# Nanobody variants against a gammaproteobacterial HPt domain

The nanobody covered a helical surface of an HPt domain-containing protein from Gammaproteobacteria, where a hydrophobic patch lay among charged and polar side chains. All structures and binding effects described here were predicted by computation, not measured.

Target sequence: MSTTPHLDREILMTLKDVMEGDFMLLVETFINDSSERIRKLHELVPQGDAETIRRAAHSFKGSSSNIGASRLAELCSQIETQALAGNLDVVPQQLTEIEVEFTRVTTLIQEFNSVG

Starting nanobody: DVQLVESGGGLVQPGGSLRLSCVASGFRFSIYQMGWVRQAPGKGLEWVSDILPGGLTYYADSVKGRFAISRDNAKNTLYLQMNRLKPEDTAVYYCARHSFLGPPGDDGDIDIAGQGTQVTVSS

Here is the predicted structure of the unmutated complex.
């Protein structure tokens, strides 16, 4: 049970204010980019290269944090930690959790744009 | 097609200031994390500073408090204000675009860099 929010609305509001018309391009690009990162992580797990998985998870943690997807970032950090320790057995389940969280983040971003 | 063009380097005495500029073209500047890296004579590349699309800034410890990164999205321009310069700051400074929303610092993926501008800090 995590208390980390799914979406940090203050970060998104700041981005929207600063970026004005480019905000929608940023969030659309984030969604497409994140979908591709998830796909690549799924491809990497059976290859067993823990360092490549660690780097991919670290990068995804960064992008998630920058957009305000704090819980998604936390899940990426968990994969990063496991990959650093060489423990790849749990990563498939962690990716399932990421898929669920990413869907929730996408829904919340759409709701954020609709209310604004 | 994608271009980053640095300017503003030069020779300055210790304690002096310089302002670097980088004009970007060929891509949507406003949604990319941008930064500066530098290469001192005989050394490898060293990360200096990054700025996110929303304006958050990050600095290497060696420049924190002396350098200020900024951007003007309307002009597609990245800046680095360098104050209280030291001989150790002597380097070629490169403007860099990161892969989309990558992590700042050494861990970030730089996908494009400019030609560089020379900064020399000497008496």
């Amino acid at each position: 049970m995590s208390t980390t929010p799914h979406l940090d609305r203050e970060i998104l509001m700041t981005l929207k204010d600063v970026m004005e018309g480019d905000f929608m391009l940023l969030v659309e690009t984030f969604i497409n980019d994140s979908s591709e990162r998830i796909r690549k992580l799924h491809e990497l797990v059976p290859q067993g290269d823990a360092e490549t998985i660690r780097r991919a998870a670290h990068s995804f943690k960064g992008s998630s944090s920058n957009i305000g997807a704090s819980r998604l970032a936390e899940l990426c950090s968990q994969i990063e930690t496991q990959a650093l320790a060489g423990n790849l057995d749990v990563v498939p389940q962690q990716l399932t959790e990421i898929e669920v969280e990413f869907t929730r983040v996408t829904t919340l971003i759409q709701e954020f744009n609709s209310v604004g | 097609d994608v271009q980053l063009v640095e300017s503003g380097g030069g020779l300055v005495q210790p304690g002096g200031s310089l302002r670097l500029s980088c004009v970007a073209s060929g891509f949507r500047f406003s949604i990319y994390q941008m930064g500066w890296v530098r290469q001192a004579p005989g050394k490898g590349l060293e990360w200096v500073s990054d700025i996110l699309p929303g304006g958050l800034t990050y600095y290497a410890d060696s420049v924190k408090g002396r350098f200020a990164i900024s951007r003007d999205n309307a002009k597609n321009t990245l800046y680095l204000q360098m104050n209280r310069l030291k001989p150790e700051d002597t380097a070629v400074y490169y403007c860099a675009r990161h892969s989309f929303l990558g992590p700042p610092g050494d861990d970030g993926d730089i996908d494009i860099a400019g030609q560089g501008t020379q900064v020399t800090v000497s008496s």

Numbering runs sequentially along each chain and follows no antibody scheme. In the starting design, which served as the first lead, binder Arg28, Ser30, Ile31 and Pro53 gathered around target Met19, Asp22, Leu25 and Leu26. Binder Phe100 lay further along that stretch, while binder Leu52, Leu101, Pro103 and Asp107 faced the target helix carrying His58, Ser59, Ser63 and Asn66.

## 1. Isoleucine 31 to methionine

Changing isoleucine 31 to methionine was expected to give a weaker binder. Methionine rested against the same target residues, Met19, Leu25 and Leu26, while binder Leu101 gained contact with target Leu26 and binder Ser30 eased away from target Asp22. A compact, branched side chain may fit this patch better than a flexible one.

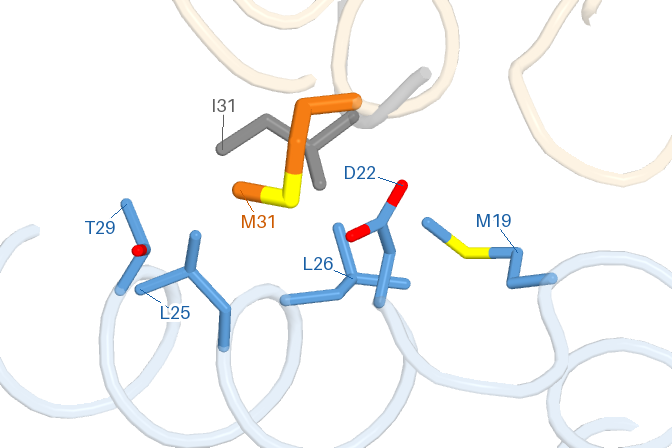
Isoleucine 31 to methionine, with the old side chain gray, the new one orange, and target Met19, Asp22, Leu25, Leu26 and Thr29 blue. These views use one predicted model apiece and draw its polar contacts as dashes; only those that persist from model to model count as bonds in the text.

## 2. Serine 30 to lysine and tyrosine 58 to threonine

This candidate combined serine 30 to lysine with tyrosine 58 to threonine and was expected to be a weaker binder than the current lead. Lys30 replaced a hydrogen bond to target Asp22 with a salt bridge, while binder position 58 had no lasting target contact in either form. Among other shifts, binder Ile31 lost target Met19 and binder Leu52 lost target Asn66. Neither substitution could be blamed alone.

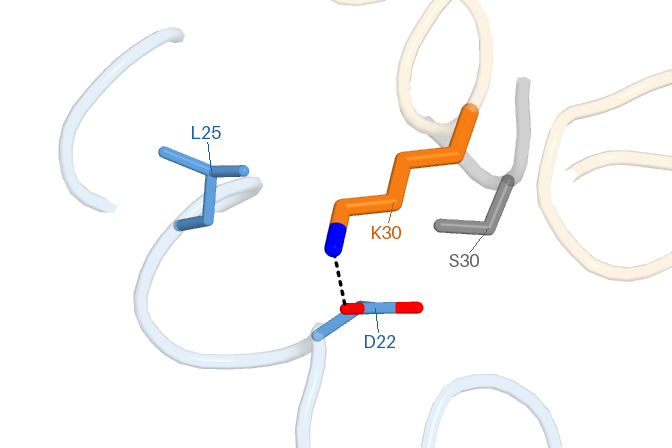
Serine 30 to lysine beside target Asp22 and Leu25.

## 3. Isoleucine 31 to lysine

A far weaker binder was expected from isoleucine 31 to lysine. The lysine formed a salt bridge with target Asp22 and a hydrogen bond to the backbone of target Met19, but left Leu25 and Leu26. The nanobody shifted, and its Arg28 and Ser30 lost their contacts. The charge probably drew this position away from a hydrophobic seat that had steadied the loop.

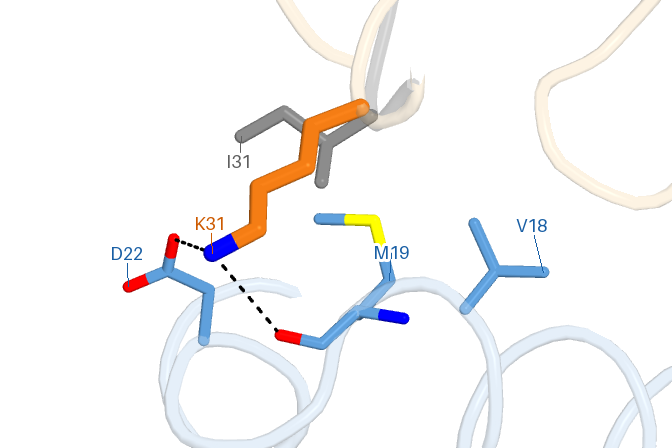
Isoleucine 31 to lysine near target Val18, Met19 and Asp22, with the old binder overlaid on the new pose.

## 4. Proline 103 to glycine

Proline 103 to glycine left expected binding about the same. Proline had rested on target His58 and Ser59, whereas glycine only grazed Ser59. A new hydrogen bond from binder Asp109 to that serine may have offset the loss.

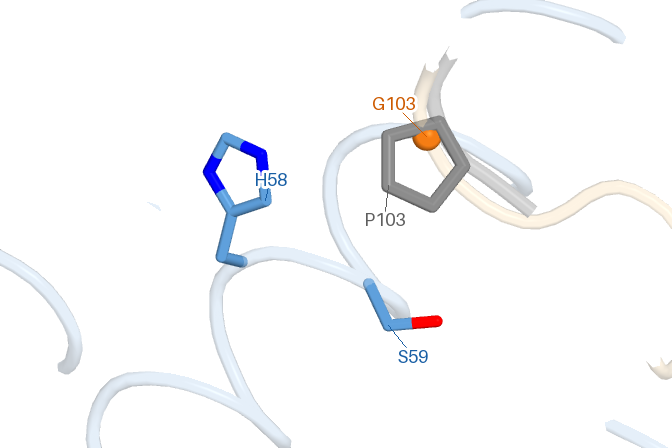
Proline 103 to glycine beside target His58 and Ser59.

## 5. Arginine 28 to asparagine and leucine 52 to proline

With arginine 28 to asparagine and leucine 52 to proline, the candidate was expected to bind about as well as the current lead. Asn28 kept the contact with target Leu25, but Pro52 gave up target Asn66. Binder Leu101 took up contact with that asparagine and with target Leu26, possibly compensating.

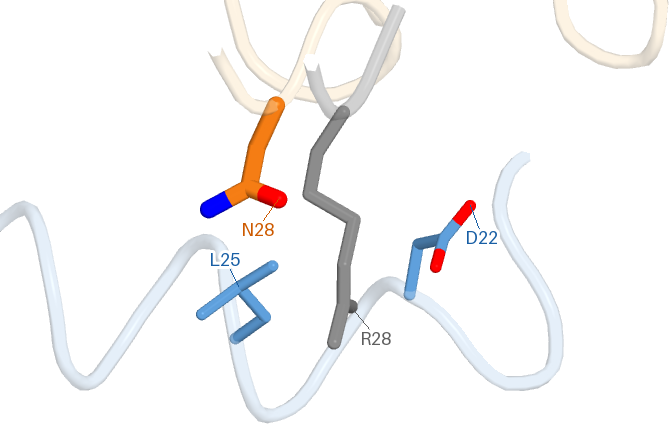
Arginine 28 to asparagine near target Asp22 and Leu25.

## 6. Leucine 52 to methionine and glycine 102 to isoleucine

Pairing leucine 52 to methionine with glycine 102 to isoleucine made no clear difference to predicted binding. Met52 only brushed target Asn66, where leucine had sat more firmly. Ile102 skimmed target Ser59 and Asn66, adding little to glycine's faint contact despite its bulk.

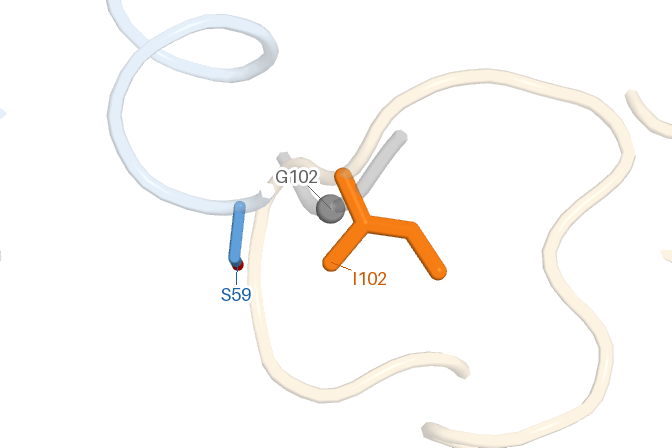
Glycine 102 to isoleucine beside target Ser59.

## 7. Phenylalanine 100 to leucine

The candidate carrying phenylalanine 100 to leucine was expected to be a comparable binder. Leucine kept target Thr29 and Asp33 and the backbone hydrogen bond to target Arg37, but fell short of Leu26 and Phe30. Binder Leu101 now reached target Leu26, which suggested that the two neighbours could share the work of covering the hydrophobic patch.

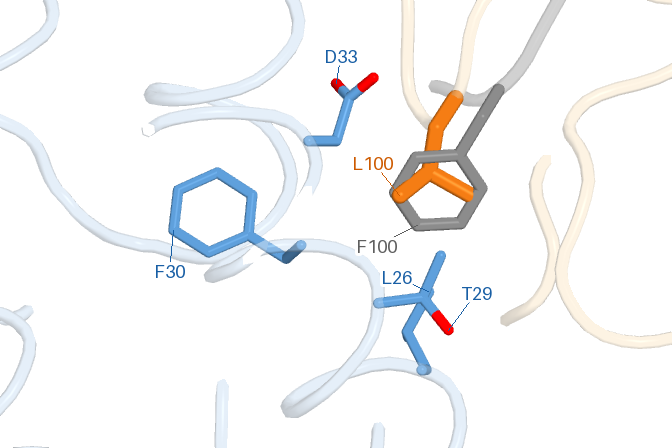
Phenylalanine 100 to leucine with target Leu26, Thr29, Phe30 and Asp33.

## 8. Proline 53 to glutamate

The substitution of proline 53 to glutamate was expected to yield a weaker binder. Glutamate stayed on target Met19 and added Leu26, but neighbouring binder Leu52 lost target Asn66. Placing a charge against nonpolar side chains may have been costly, as may removing the ring that restrained the loop.

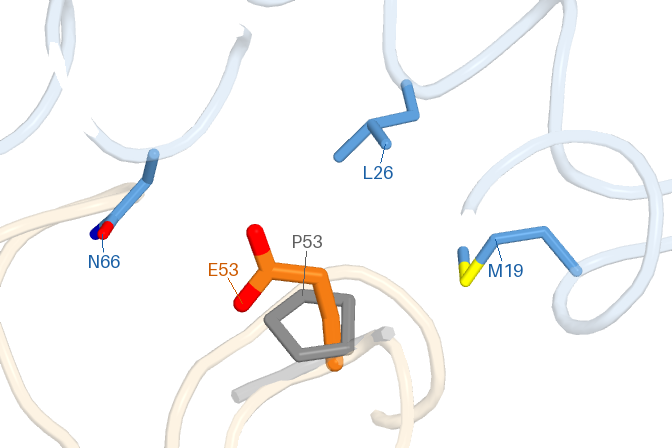
Proline 53 to glutamate near target Met19, Leu26 and Asn66.

## 9. Leucine 101 to histidine

Expected binding was essentially unchanged by leucine 101 to histidine. Like leucine, histidine lay against target Ser63, and it added a backbone hydrogen bond to target Arg37. Binder Pro103 and Asp109 also gained contacts, while binder Ser30 loosened against target Asp22. These changes brought no net predicted benefit.

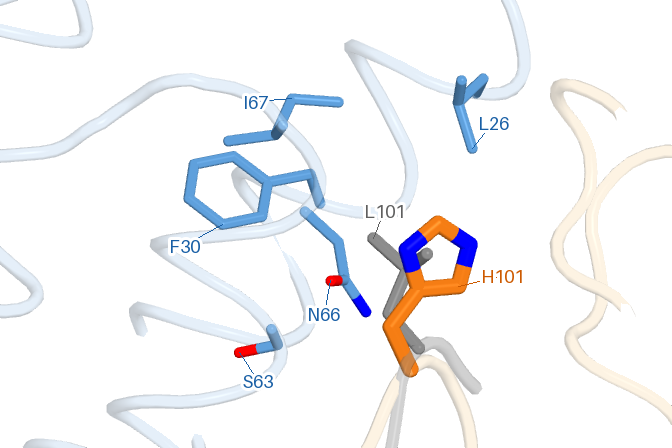
Leucine 101 to histidine among target Leu26, Phe30, Ser63, Asn66 and Ile67.

## 10. Phenylalanine 100 to leucine and leucine 101 to phenylalanine

Together, phenylalanine 100 to leucine and leucine 101 to phenylalanine were expected to give neither a stronger nor a weaker binder. Position 100 again lost target Leu26 and Phe30, while Phe101 extended beyond target Ser63 to Leu26, Asn66 and Ile67. Since Leu100 alone had also been neutral, the ring at binder position 101 appeared to add little.

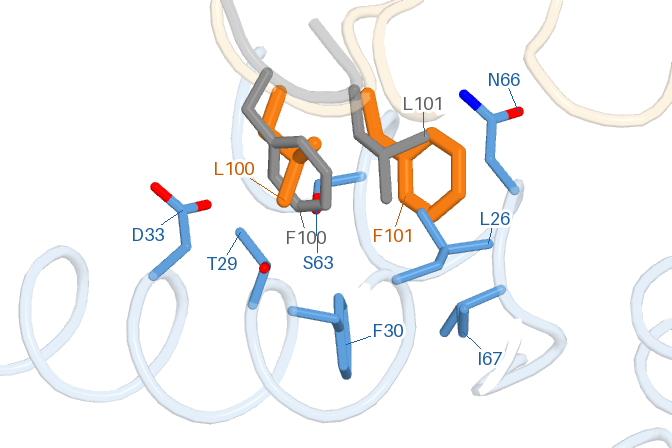
Phenylalanine 100 to leucine and leucine 101 to phenylalanine, with target residues including Leu26, Phe30, Ser63 and Asn66.

## 11. Proline 53 to methionine

Proline 53 to methionine produced a candidate expected to be a weaker binder. Contact with target Met19 survived, but binder Leu52 again lost target Asn66. A charged and a nonpolar replacement had now fared alike, suggesting that proline's shape or rigidity mattered here.

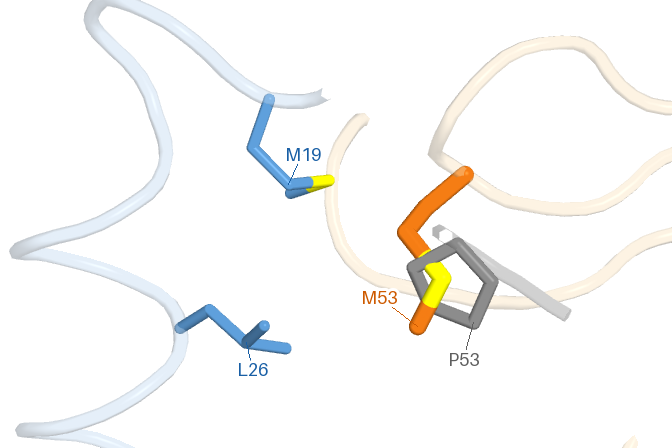
Proline 53 to methionine beside target Met19 and Leu26.

## 12. Leucine 52 to phenylalanine and leucine 101 to tyrosine

With leucine 52 to phenylalanine and leucine 101 to tyrosine, the candidate was expected to be a stronger binder, and it replaced the starting design as the current lead. Phe52 kept the contact with target Asn66, and position 101 moved from target Ser63 to join it. Binder Gly102 added a backbone hydrogen bond to the same asparagine, while binder Pro103 reached target Gly62 and binder Asp109 bonded to target Ser59. Closer enclosure of Asn66 may have helped, but neither substitution was tested alone.

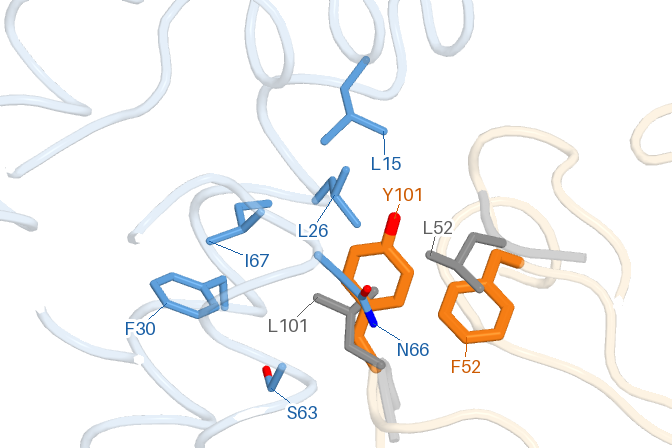
Leucine 52 to phenylalanine and leucine 101 to tyrosine, with target residues including Leu26, Ser63, Asn66 and Ile67.

## 13. Tyrosine 101 to isoleucine

Changing tyrosine 101 to isoleucine was expected to make a stronger binder than the current lead, and Ile101 was carried forward with Phe52. Isoleucine retained target Asn66, restored contact with Ser63 and made a backbone hydrogen bond to target Arg37. The contacts just gained by binder Gly102, Pro103 and Asp109 disappeared. The smaller, branched side chain may have seated this part of the loop better than tyrosine did.

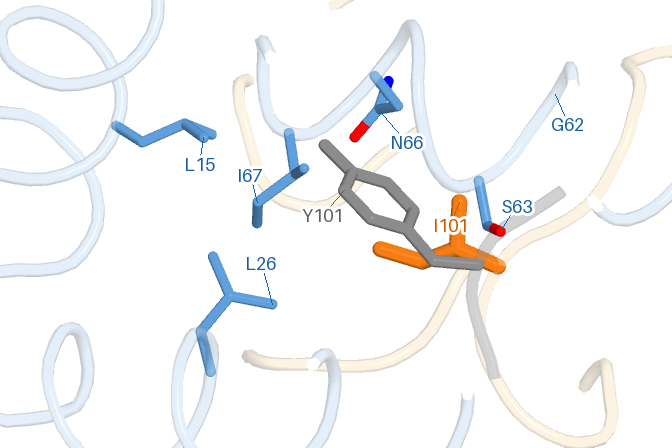
Tyrosine 101 to isoleucine among target Leu15, Leu26, Gly62, Ser63, Asn66 and Ile67.

## 14. Phenylalanine 100 to arginine

A weaker binder was expected from phenylalanine 100 to arginine. Arginine formed a salt bridge with target Asp33, but abandoned Leu26, Thr29 and Phe30 and came close to the positive charge of target Arg37. Binder Ile31 also lost target Thr29. Because leucine had been tolerated earlier, repulsion and lost hydrophobic cover were likelier causes than the missing ring itself.

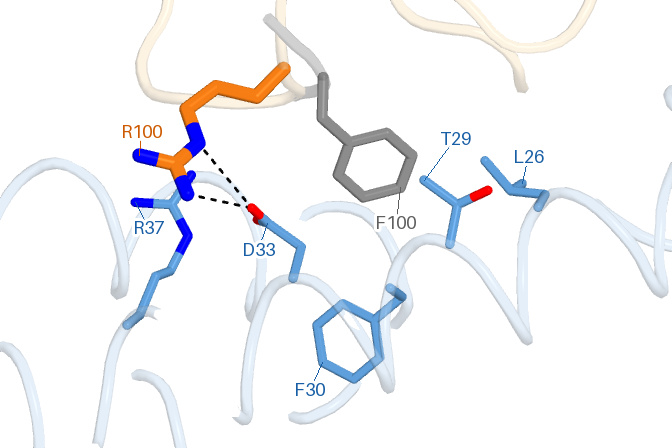
Phenylalanine 100 to arginine with target Leu26, Thr29, Phe30, Asp33 and Arg37.

## 15. Glycine 102 to aspartate

The candidate with glycine 102 to aspartate was expected to be a weaker binder. Glycine had only brushed target Ser59 and Gly62, whereas aspartate made a salt bridge with target Arg37 and a hydrogen bond to Ser59. These contacts did not explain the outcome, though stripping water from the charge or constraining the loop may have outweighed them.

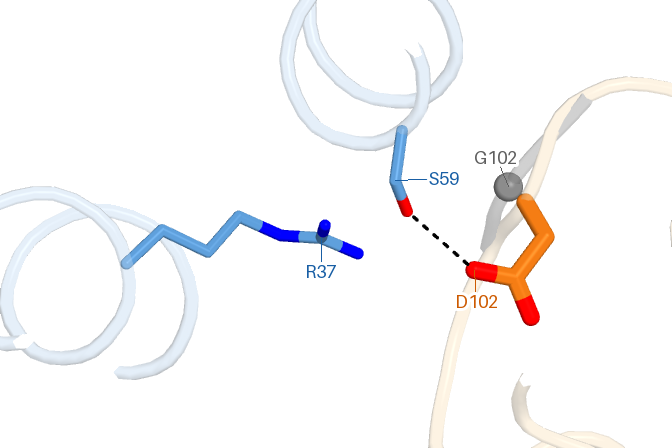
Glycine 102 to aspartate near target Arg37 and Ser59.

## 16. Proline 103 to alanine

Proline 103 to alanine was expected to give a stronger binder and was kept. Alanine stayed against target His58 and let go of Ser59, while binder Ile101 gained a backbone hydrogen bond to target Ser63. Alanine may have let the loop settle without making it as loose as glycine would, although the neutral glycine result came from an earlier lead.

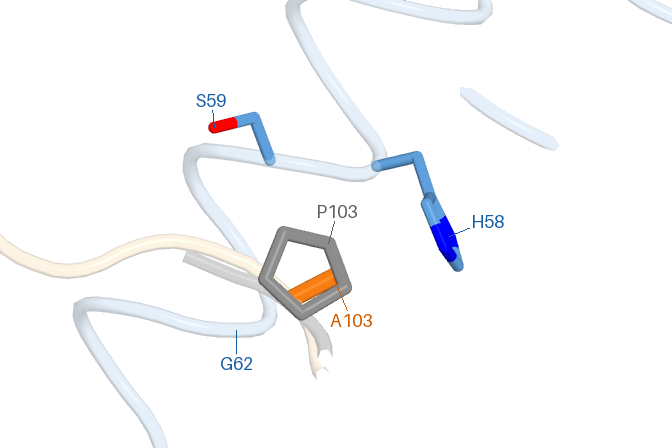
Proline 103 to alanine beside target His58, Ser59 and Gly62.

## The final design and what the target favored

Candidate 16 was the best overall: DVQLVESGGGLVQPGGSLRLSCVASGFRFSIYQMGWVRQAPGKGLEWVSDIFPGGLTYYADSVKGRFAISRDNAKNTLYLQMNRLKPEDTAVYYCARHSFIGAPGDDGDIDIAGQGTQVTVSS

It differed from the start by leucine 52 to phenylalanine, leucine 101 to isoleucine and proline 103 to alanine. It was expected to be a far stronger binder than the starting design, and its interface was modelled with confidence.

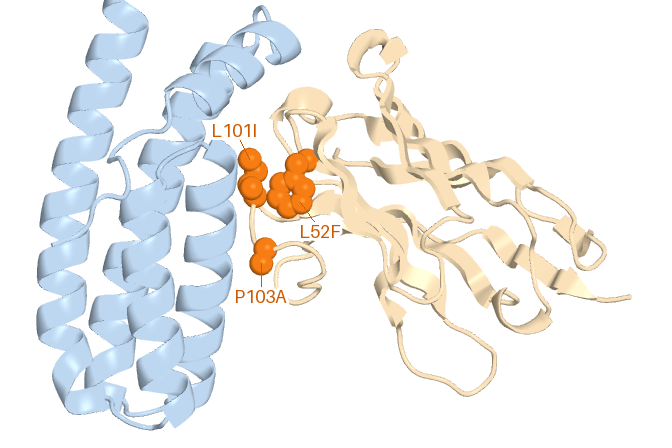
The final complex, with the target pale blue, the binder pale orange and the side chains that differ from the start as orange spheres.

The predictions favored nonpolar cover over target Met19, Leu25, Leu26, Thr29 and Phe30, supplied by binder positions 31, 53 and 100. Isoleucine was preferred at 31 and proline at 53, while 100 accepted phenylalanine or leucine. At the edge of this patch, binder Arg28 and Ser30 made polar contacts with target Asp22 in the final model.

Along the helix carrying target His58, Ser63 and Asn66, the favored binder combination was Phe52, Ile101, Gly102 and Ala103. Branched isoleucine outranked tyrosine at 101 and small alanine outranked proline at 103, while the contribution of Phe52 was never isolated.

The predictions argued against methionine at binder positions 31 and 53, and against the charged residues tried at 31, 53, 100 and 102. Every substitution that formed a new salt bridge, whether to target Asp22, Asp33 or Arg37, belonged to a candidate expected to be a weaker binder. On this surface, the models favored well-fitted hydrophobic side chains and backbone hydrogen bonds over added charge pairs.